Shaping a minibinder against a bacterial HPt domain-containing protein

Target, an HPt domain-containing protein from the Acinetobacter calcoaceticus/baumannii complex: MYKDFIINQIESSIKNMEDALSLDSKFNQQRQLNETMHYAKGLVTGLGLANVIDLNEYKMYIEDISDQHSALLEKIASNVLGKV

Starting binder, 93 residues: SEDEVVELVELLIELAASHIMWLIGLAEVFREHGDPDGQKEVIRMFRRVLRSLNKLKRLIRKKFDDEEDKERLVSEVRSLKKIVKKAIRKAKS

Computed backbone of the complex, before any changes:
């Protein structure tokens, strides 16, 4: 129950990385992606160290963060450099 | 302008570099604590990053006519690729 709320906060923080794409400045998109990525990393790491999430959950979330980062980097690169 | 595009690409390279450094730290933690499943995951994440860097390099080559900007930006991406490939080898050892 309380853990469900914490899980929702983690998942929301990872999803907020994608919100960077809604900004109207490409410089602000990248700045916000960087900020939201570090926030998500810090949240997941802190909760893992506090034993609120276990090691398997921690590994799952760092994977999600990394995959989201790579996908968003590719999307921004395509937007900046044009579609091939 | 082309100068704005160059600056945006340099920011993307910095974003990738920051992420790569984070993954290197994770790999060392998993290696130090003898966590082979964690090592497999970080290797997969490095390989995903490597694919993204290859795509970024292709896009730079297609976008820029100016050989100086193109070579400089491609060289920076290549440097990150070398770091990632080295990290993968270390994680496997």
């Amino acid at each position: 129950m309380y853990k469900d709320f914490i899980i929702n906060q983690i998942e929301s923080s990872i999803k907020n990385m994608e919100d960077a794409l809604s900004l109207d400045s490409k410089f602000n998109q990248q700045r916000q992606l960087n900020e939201t990525m570090h926030y998500a990393k810090g949240l997941v790491t802190g909760l893992g160290l506090a034993n609120v999430i276990d090691l398997n959950e921690y590994k799952m979330y760092i994977e999600d963060i990394s995959d989201q980062h790579s996908a968003l980097l590719e999307k921004i690169a395509s937007n900046v450099l044009g579609k091939v | 302008s082309e100068d704005e595009v160059v600056e945006l690409v340099e920011l993307l390279i910095e974003l990738a570099a920051s992420h790569i450094m984070w993954l290197i730290g994770l790999a060392e933690v998993f290696r130090e604590h003898g966590d082979p499943d964690g090592q497999k995951e970080v290797i997969r994440m490095f390989r995903r990053v490597l694919r993204s860097l290859n795509k970024l390099k292709r896009l730079i080559r297609k976008k820029f006519d100016d050989e100086e900007d193109k070579e400089r930006l491609v060289s920076e991406v290549r440097s990150l690729k070398k770091i990632v490939k080295k990290a993968i080898r270390k994680a496997k050892s």

The site is largely helical. At one end, target Phe27, Ile76, Ala77, Val80 and Leu81 offer a nonpolar surface to a cluster of binder leucines. The middle is more polar, with target Asn34, Ser66 and His69. At the other end, target Ile62 lies among charged neighbours. Binder helix 1 runs along the site, while helix 2 follows an acidic edge formed by target Glu63, Asp67 and Glu74.

Every structure and binding outcome here comes from computation rather than experiment. Each variant is made from, and compared with, the best design so far, called the template. Residues belong to the binder unless marked as the target's.

Variant 1. The binder is modified by E76K, and its predicted affinity falls sharply. Glu76 sits on helix 3 without any lasting contact with the target, and the variant cannot be placed reliably, so contacts do not explain the loss. The charge reversal may disturb the binder's own helical bundle.

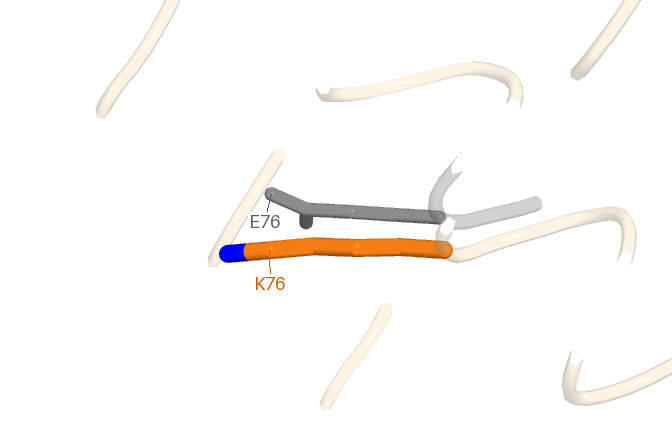
E76K, with no target residue near enough to draw; close-ups show the old side chain in gray, the new in orange and target residues in blue. Dashes in these pictures mark polar contacts in a single prediction; the text follows the consensus of the predictions, so the two can differ.

Variant 2. For L56K, the computed verdict is much weaker binding. Leu56, on helix 2, only grazes target Ala77 and Leu81, yet with lysine no dependable arrangement of the complex emerges. The leucine may support the binder's core beside this nonpolar patch, where burying a charge would be costly.

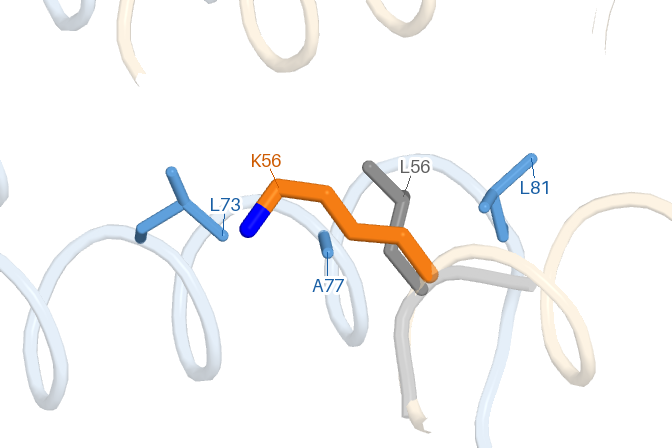
L56K, overlaid on the template's pose, with target Leu73, Ala77 and Leu81.

Variant 3. Introducing W22Y and D37W greatly weakens predicted binding. Trp22, on helix 1, rests against target Lys41 and Ile62, while Asp37, on helix 2, just reaches target Lys59. The variant's position on the target is uncertain. A smaller ring at 22 or a bulky, uncharged group at 37 could each be responsible.

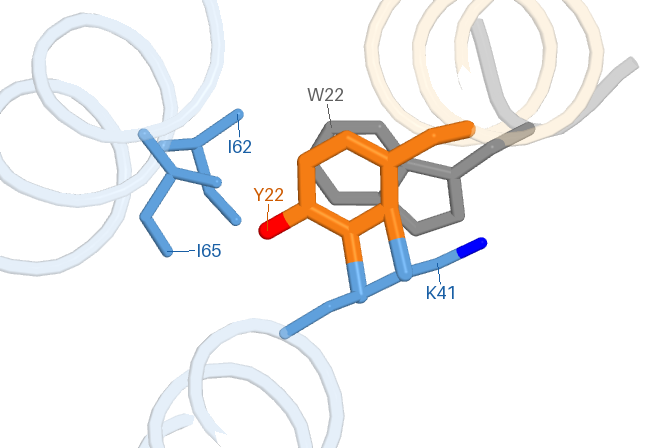
W22Y with target Lys41, Ile62 and Ile65.

Variant 4. In the L59V variant, modelled binding is far weaker than in the template. Leu59, on helix 2, lies against target Ala77 and Leu81, and with valine the binder finds no convincing placement. Valine is shorter and less favorable in helices, which suggests that this position needs reach or helical stability as well as nonpolar character.

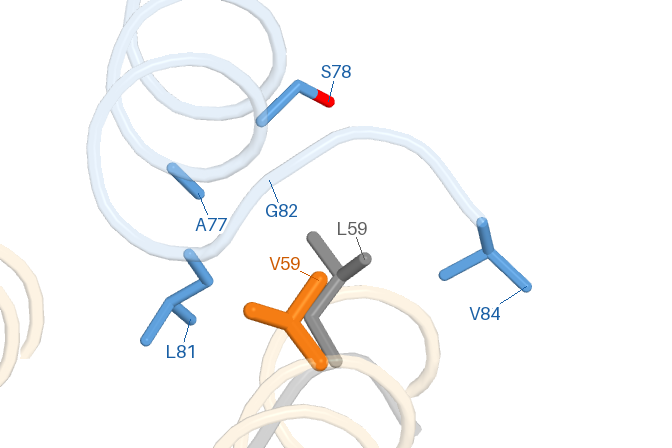
L59V, overlaid on the template's pose, with target Ala77, Ser78, Leu81, Gly82 and Val84.

Variant 5. The binder receives L15S, and its predicted affinity rises. Leu15, on helix 1, presses against target Leu33, Asn34 and His69. Serine gives up that packing and forms hydrogen bonds to target Asn34 and His69. A small hydroxyl probably suits this spot because it satisfies polar groups that leucine merely covers. This variant becomes the template.

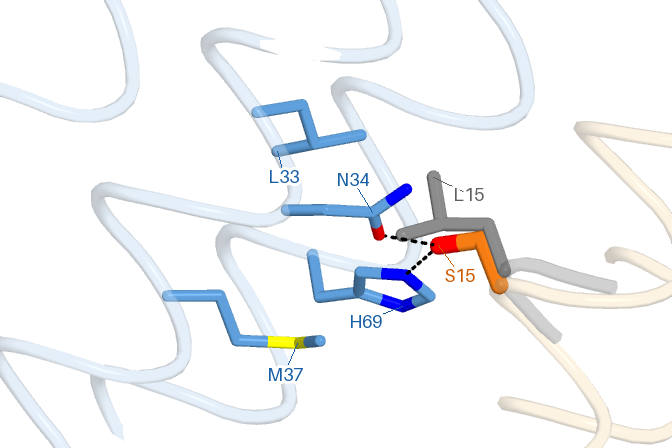
L15S with target Leu33, Asn34, Met37 and His69.

Variant 6. For H19N, the verdict is much poorer predicted binding. His19, on helix 1, hydrogen-bonds to target Lys41 and Ser66 and lies against target Ser66 and His69. Asparagine retains only the packing with target His69, and Phe30 also loses touch with target Ile62. Although polar, the smaller amide apparently cannot span the distances that the ring does.

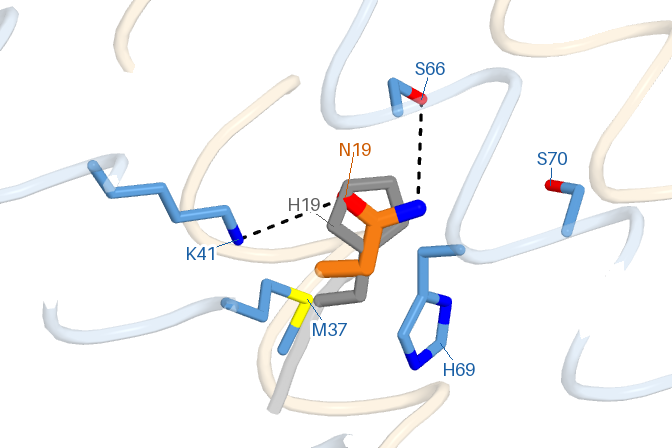
H19N with target Met37, Lys41, Ser66, His69 and Ser70.

Variant 7. Introducing A91V leaves predicted binding about as it was. Neither alanine nor valine engages the target from this position near the end of helix 3, so the extra bulk probably matters little. The substitution is not kept.

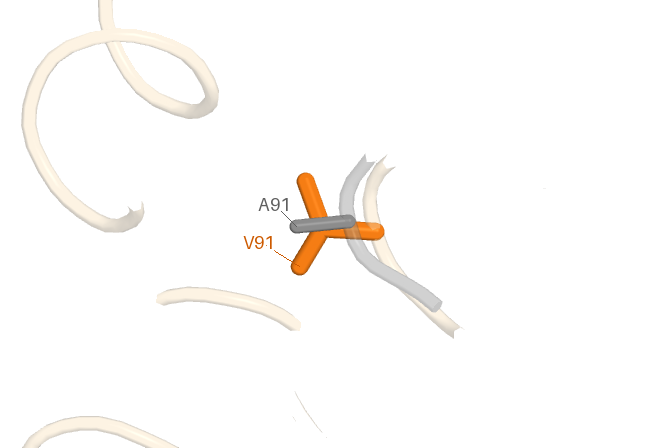
A91V, with no target residue near enough to draw.

Variant 8. In the variant with G38A and V49A, computed binding is weaker than in the template. Both positions are on helix 2 and, before and after, only brush target Lys59 and Ser70, respectively. Elsewhere, Phe30 trades target Lys59 for target Tyr58, and Arg44 loses its salt bridge to target Glu63. Either substitution may shift how the helices sit together.

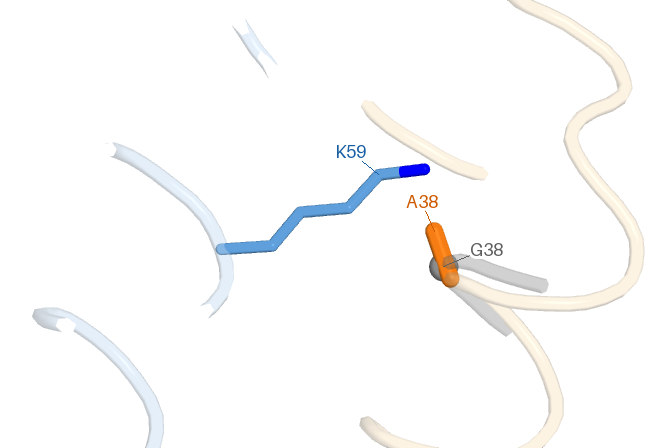
G38A with target Lys59.

Variant 9. The binder is altered by F30Q, and its predicted affinity drops steeply. Phe30, on helix 1, covers target Lys59 and Ile62, whereas the glutamine variant yields no trustworthy model of the complex. An aromatic ring suits both isoleucine and the hydrocarbon stem of lysine, and a flexible polar amide is probably a poor replacement.

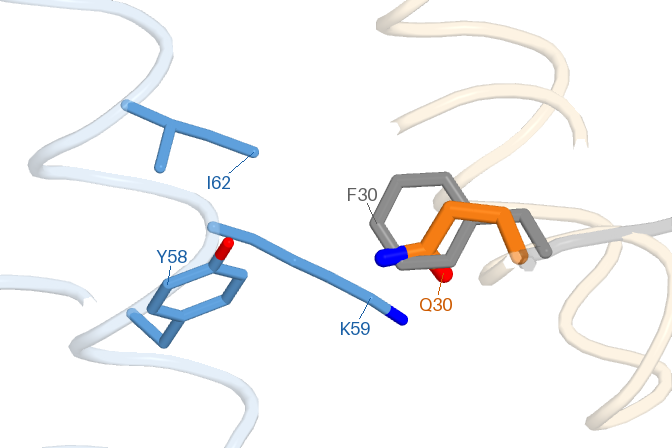
F30Q, overlaid on the template's pose, with target Tyr58, Lys59 and Ile62.

Variant 10. For S18D with K63H, the computed verdict is improved binding. On helix 1, Ser18 hardly reaches target His38, but aspartate forms a hydrogen bond to it. On helix 2, histidine preserves the packing of Lys63 against target Leu81 and adds a hydrogen bond to that residue's backbone. Either new bond could account for the gain, and both substitutions enter the template.

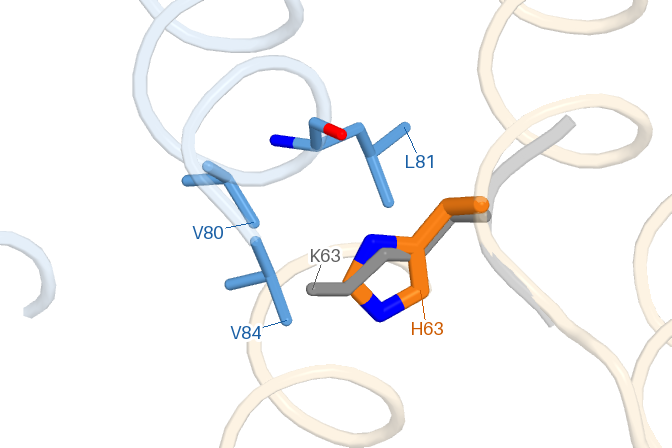
K63H with target Val80, Leu81 and Val84.

Variant 11. Introducing L8E and R48M weakens predicted binding. On helix 1, glutamate keeps most contacts of Leu8 but loses target Phe27. On helix 2, methionine cannot make the salt bridge from Arg48 to target Glu74 and only skims target Asp67 and Ser70. Ser52 also loses its hydrogen bonds to target Ser70 and Glu74. The cost may lie in the nonpolar patch, the polar network or both.

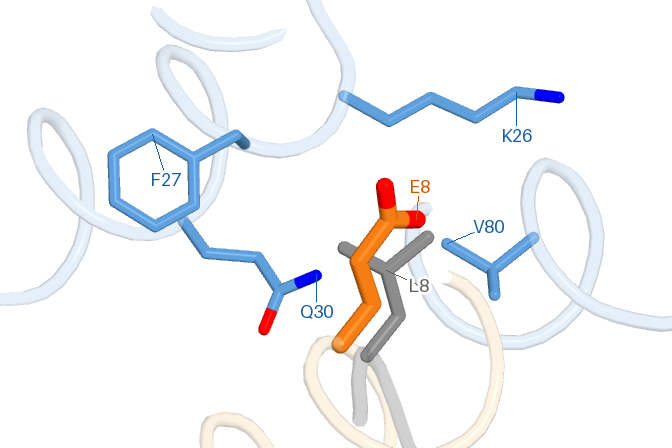
L8E with target Lys26, Phe27, Gln30 and Val80.

Variant 12. In the variant with E4M and R48K, modelled binding is far weaker than in the template. Met4, on helix 1, settles against target Phe27, which Glu4 scarcely meets. Lys48 pairs with target Asp67, abandoning arginine's contacts with target Ser70 and Glu74. Both replacements of Arg48 thus lose the same salt bridge, suggesting that it matters, although neither is tested alone.

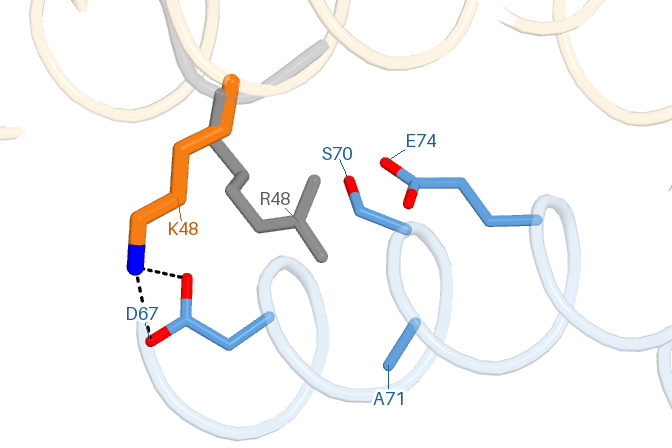
R48K with target Asp67, Ser70, Ala71 and Glu74.

Variant 13. The binder is modified by E41V, and its predicted affinity rises. Glu41, on helix 2, holds a negative charge near target Glu63, whereas valine packs against that residue. Relief of repulsion is the likely benefit. His19 and Trp22 also gain contact with target Met37, His19 exchanges its hydrogen bond to target Lys41 for one to target His69, and Asp18 loses its bond to target His38. This variant becomes the template.

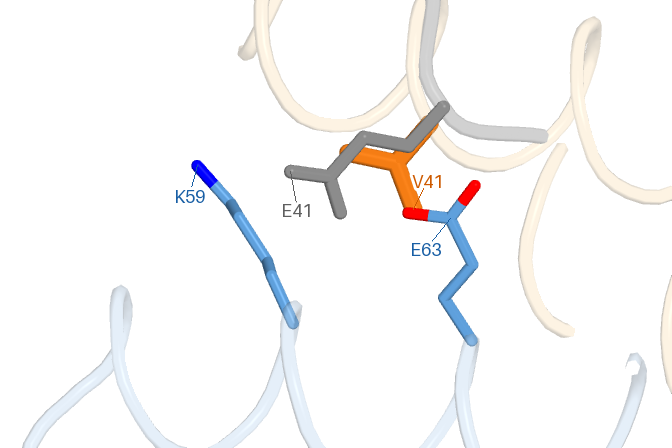
E41V with target Lys59 and Glu63.

Variant 14. For E7L with L12H, both on helix 1, the verdict is little change in predicted binding. Leu7 lies against target Phe27 as glutamate does. His12 keeps the backbone hydrogen bond to target Gln30 but packs against target Leu73 in place of target Gln30, Ile76 and Ala77. Ser15 gains contact with target Leu73 and loses its bond to target His69. Gains and losses may offset each other, and the template stands.

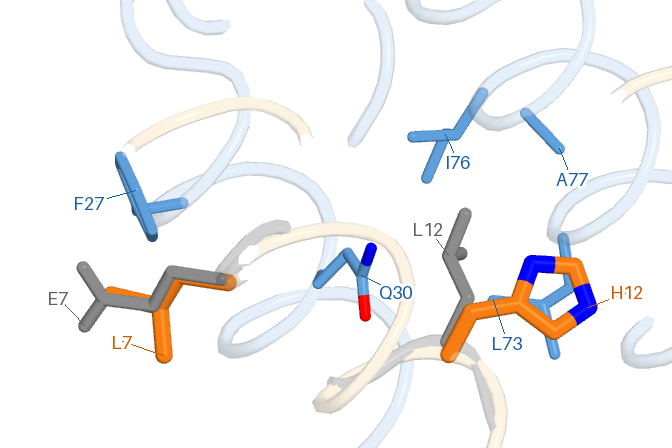
L12H and E7L with target Phe27, Gln30, Leu73, Ile76 and Ala77.

Variant 15. Introducing L26I leaves computed binding essentially unchanged. Both isomers rest on target Ile62 from helix 1, so the branching seems unimportant here. His19 returns from target His69 to target Lys41 as a hydrogen-bond partner, and contacts with target Met37 lapse, without evident net cost. Leucine is retained.

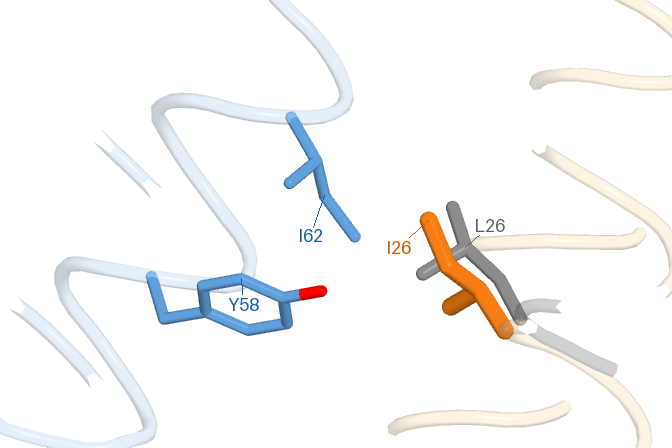
L26I with target Tyr58 and Ile62.

Variant 16. In the variant with L11F and L23D, both on helix 1, predicted binding is much weaker than in the template. Phe11 keeps leucine's contact with target Phe27 and adds target Gln30. Asp23 forms a salt bridge with target Lys41, where Leu23 only grazes target Ser66. However, Leu8 and Leu12 lose their backbone hydrogen bonds to target Gln30. Crowding by the ring, or a partly buried charge at 23, may outweigh the new contacts.

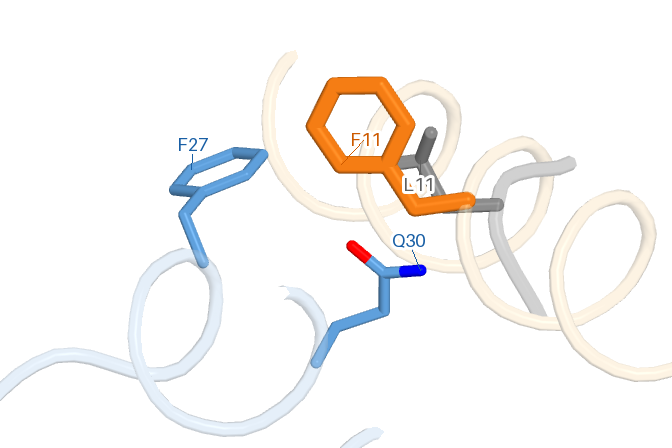
L11F with target Phe27 and Gln30.

Variant 17. The binder receives L26E, and its predicted affinity holds steady. Glutamate maintains leucine's contact with target Ile62 and adds packing and a hydrogen bond with target Tyr58. Asp18 regains its bond to target His38, while Leu12, Trp22 and Lys62 give up contacts. As with isoleucine, enough hydrocarbon seems to remain against target Ile62. The substitution is not adopted.

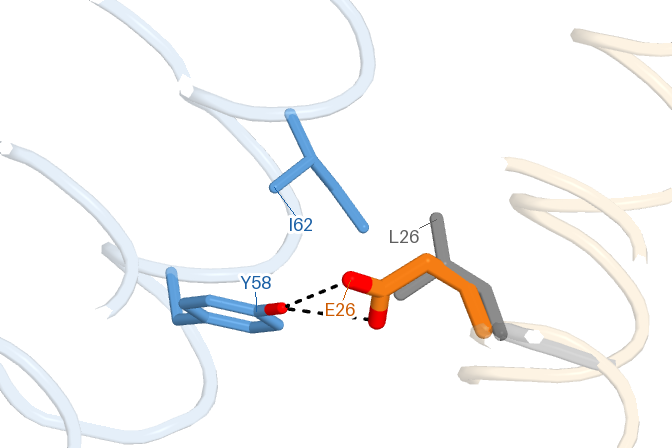
L26E with target Tyr58 and Ile62.

Variant 18. For V41Y, the computed verdict is a large loss of binding. Tyrosine keeps valine's contact with target Glu63 and also reaches target Lys59, but Trp22 parts from target Met37 and Ser66, and His19 again switches hydrogen-bond partners. Removing the charge at 41 appears insufficient in itself, perhaps because a large ring changes how the binder seats.

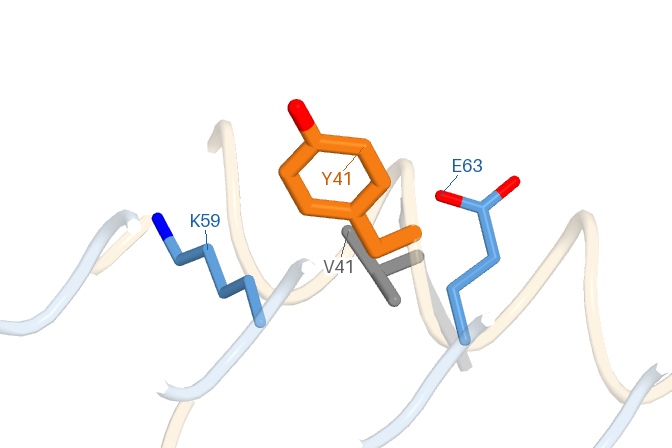
V41Y with target Lys59 and Glu63.

Variant 19. Introducing L23M and F64M leaves predicted binding about level. Met23, like leucine, only skims target Ser66, while Met64, in the loop after helix 2, meets target Leu81 more fully than phenylalanine does. Leu26 and Val41 gain some packing and Trp22 loses some. These exchanges may be tolerated because both preserve nonpolar character. Neither is carried forward.

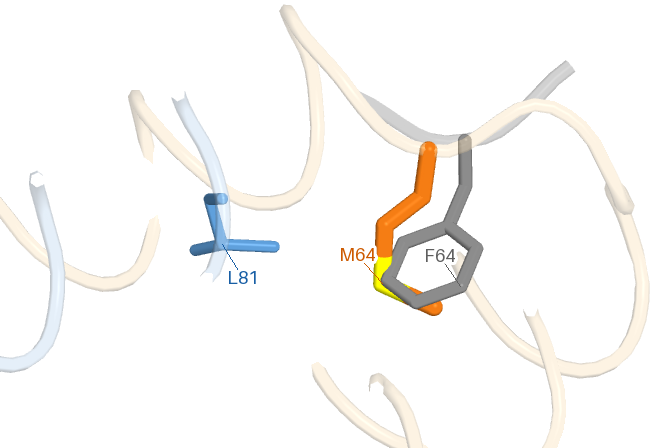
F64M with target Leu81.

The best design is variant 13, which carries L15S, S18D, E41V and K63H. It is predicted to bind far better than the starting design, and its interface is modelled with confidence.

Final binder: SEDEVVELVELLIESAADHIMWLIGLAEVFREHGDPDGQKVVIRMFRRVLRSLNKLKRLIRKHFDDEEDKERLVSEVRSLKKIVKKAIRKAKS

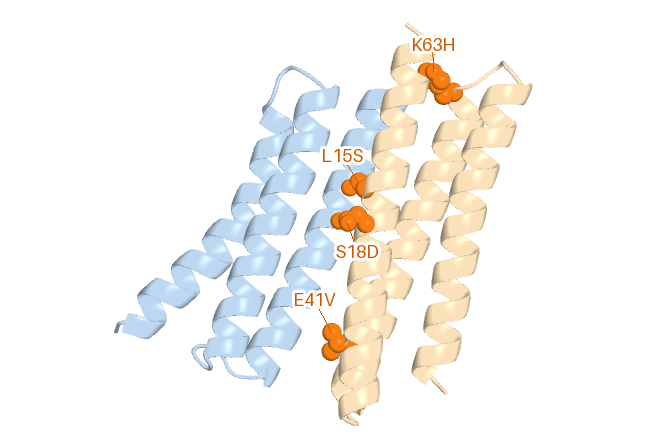
The final complex, with the target in pale blue, the binder in pale orange and side chains that differ from the start as orange spheres.

For this target, the predictions favor nonpolar packing at both ends of the site and hydrogen bonding between them. At one end, Leu8 and Leu11 cover target Phe27, and Leu59 reaches target Ala77 and Leu81. At the other, the rings of Trp22 and Phe30 lie against target Ile62, while position 26 accepts leucine, isoleucine or glutamate. The middle favors a small hydroxyl at 15, facing target Asn34 and His69, and histidine at 19, facing target Ser66.

Along the acidic edge, the models favor a compact, uncharged residue at 41 and appear to prefer arginines at 44 and 48, paired with target Glu63 and Glu74 and supported by Ser52. Asp18 and His63 are favored as a pair, though only the histidine's hydrogen bond persists in the final model.

The predictions argue against shortening the side chain at 19 or 59, replacing the ring at 30 with a polar amide, or placing an acid or a bulky ring at 41. They also advise caution with charge changes where target contact is slight or absent, as at 56, 76 and possibly 23.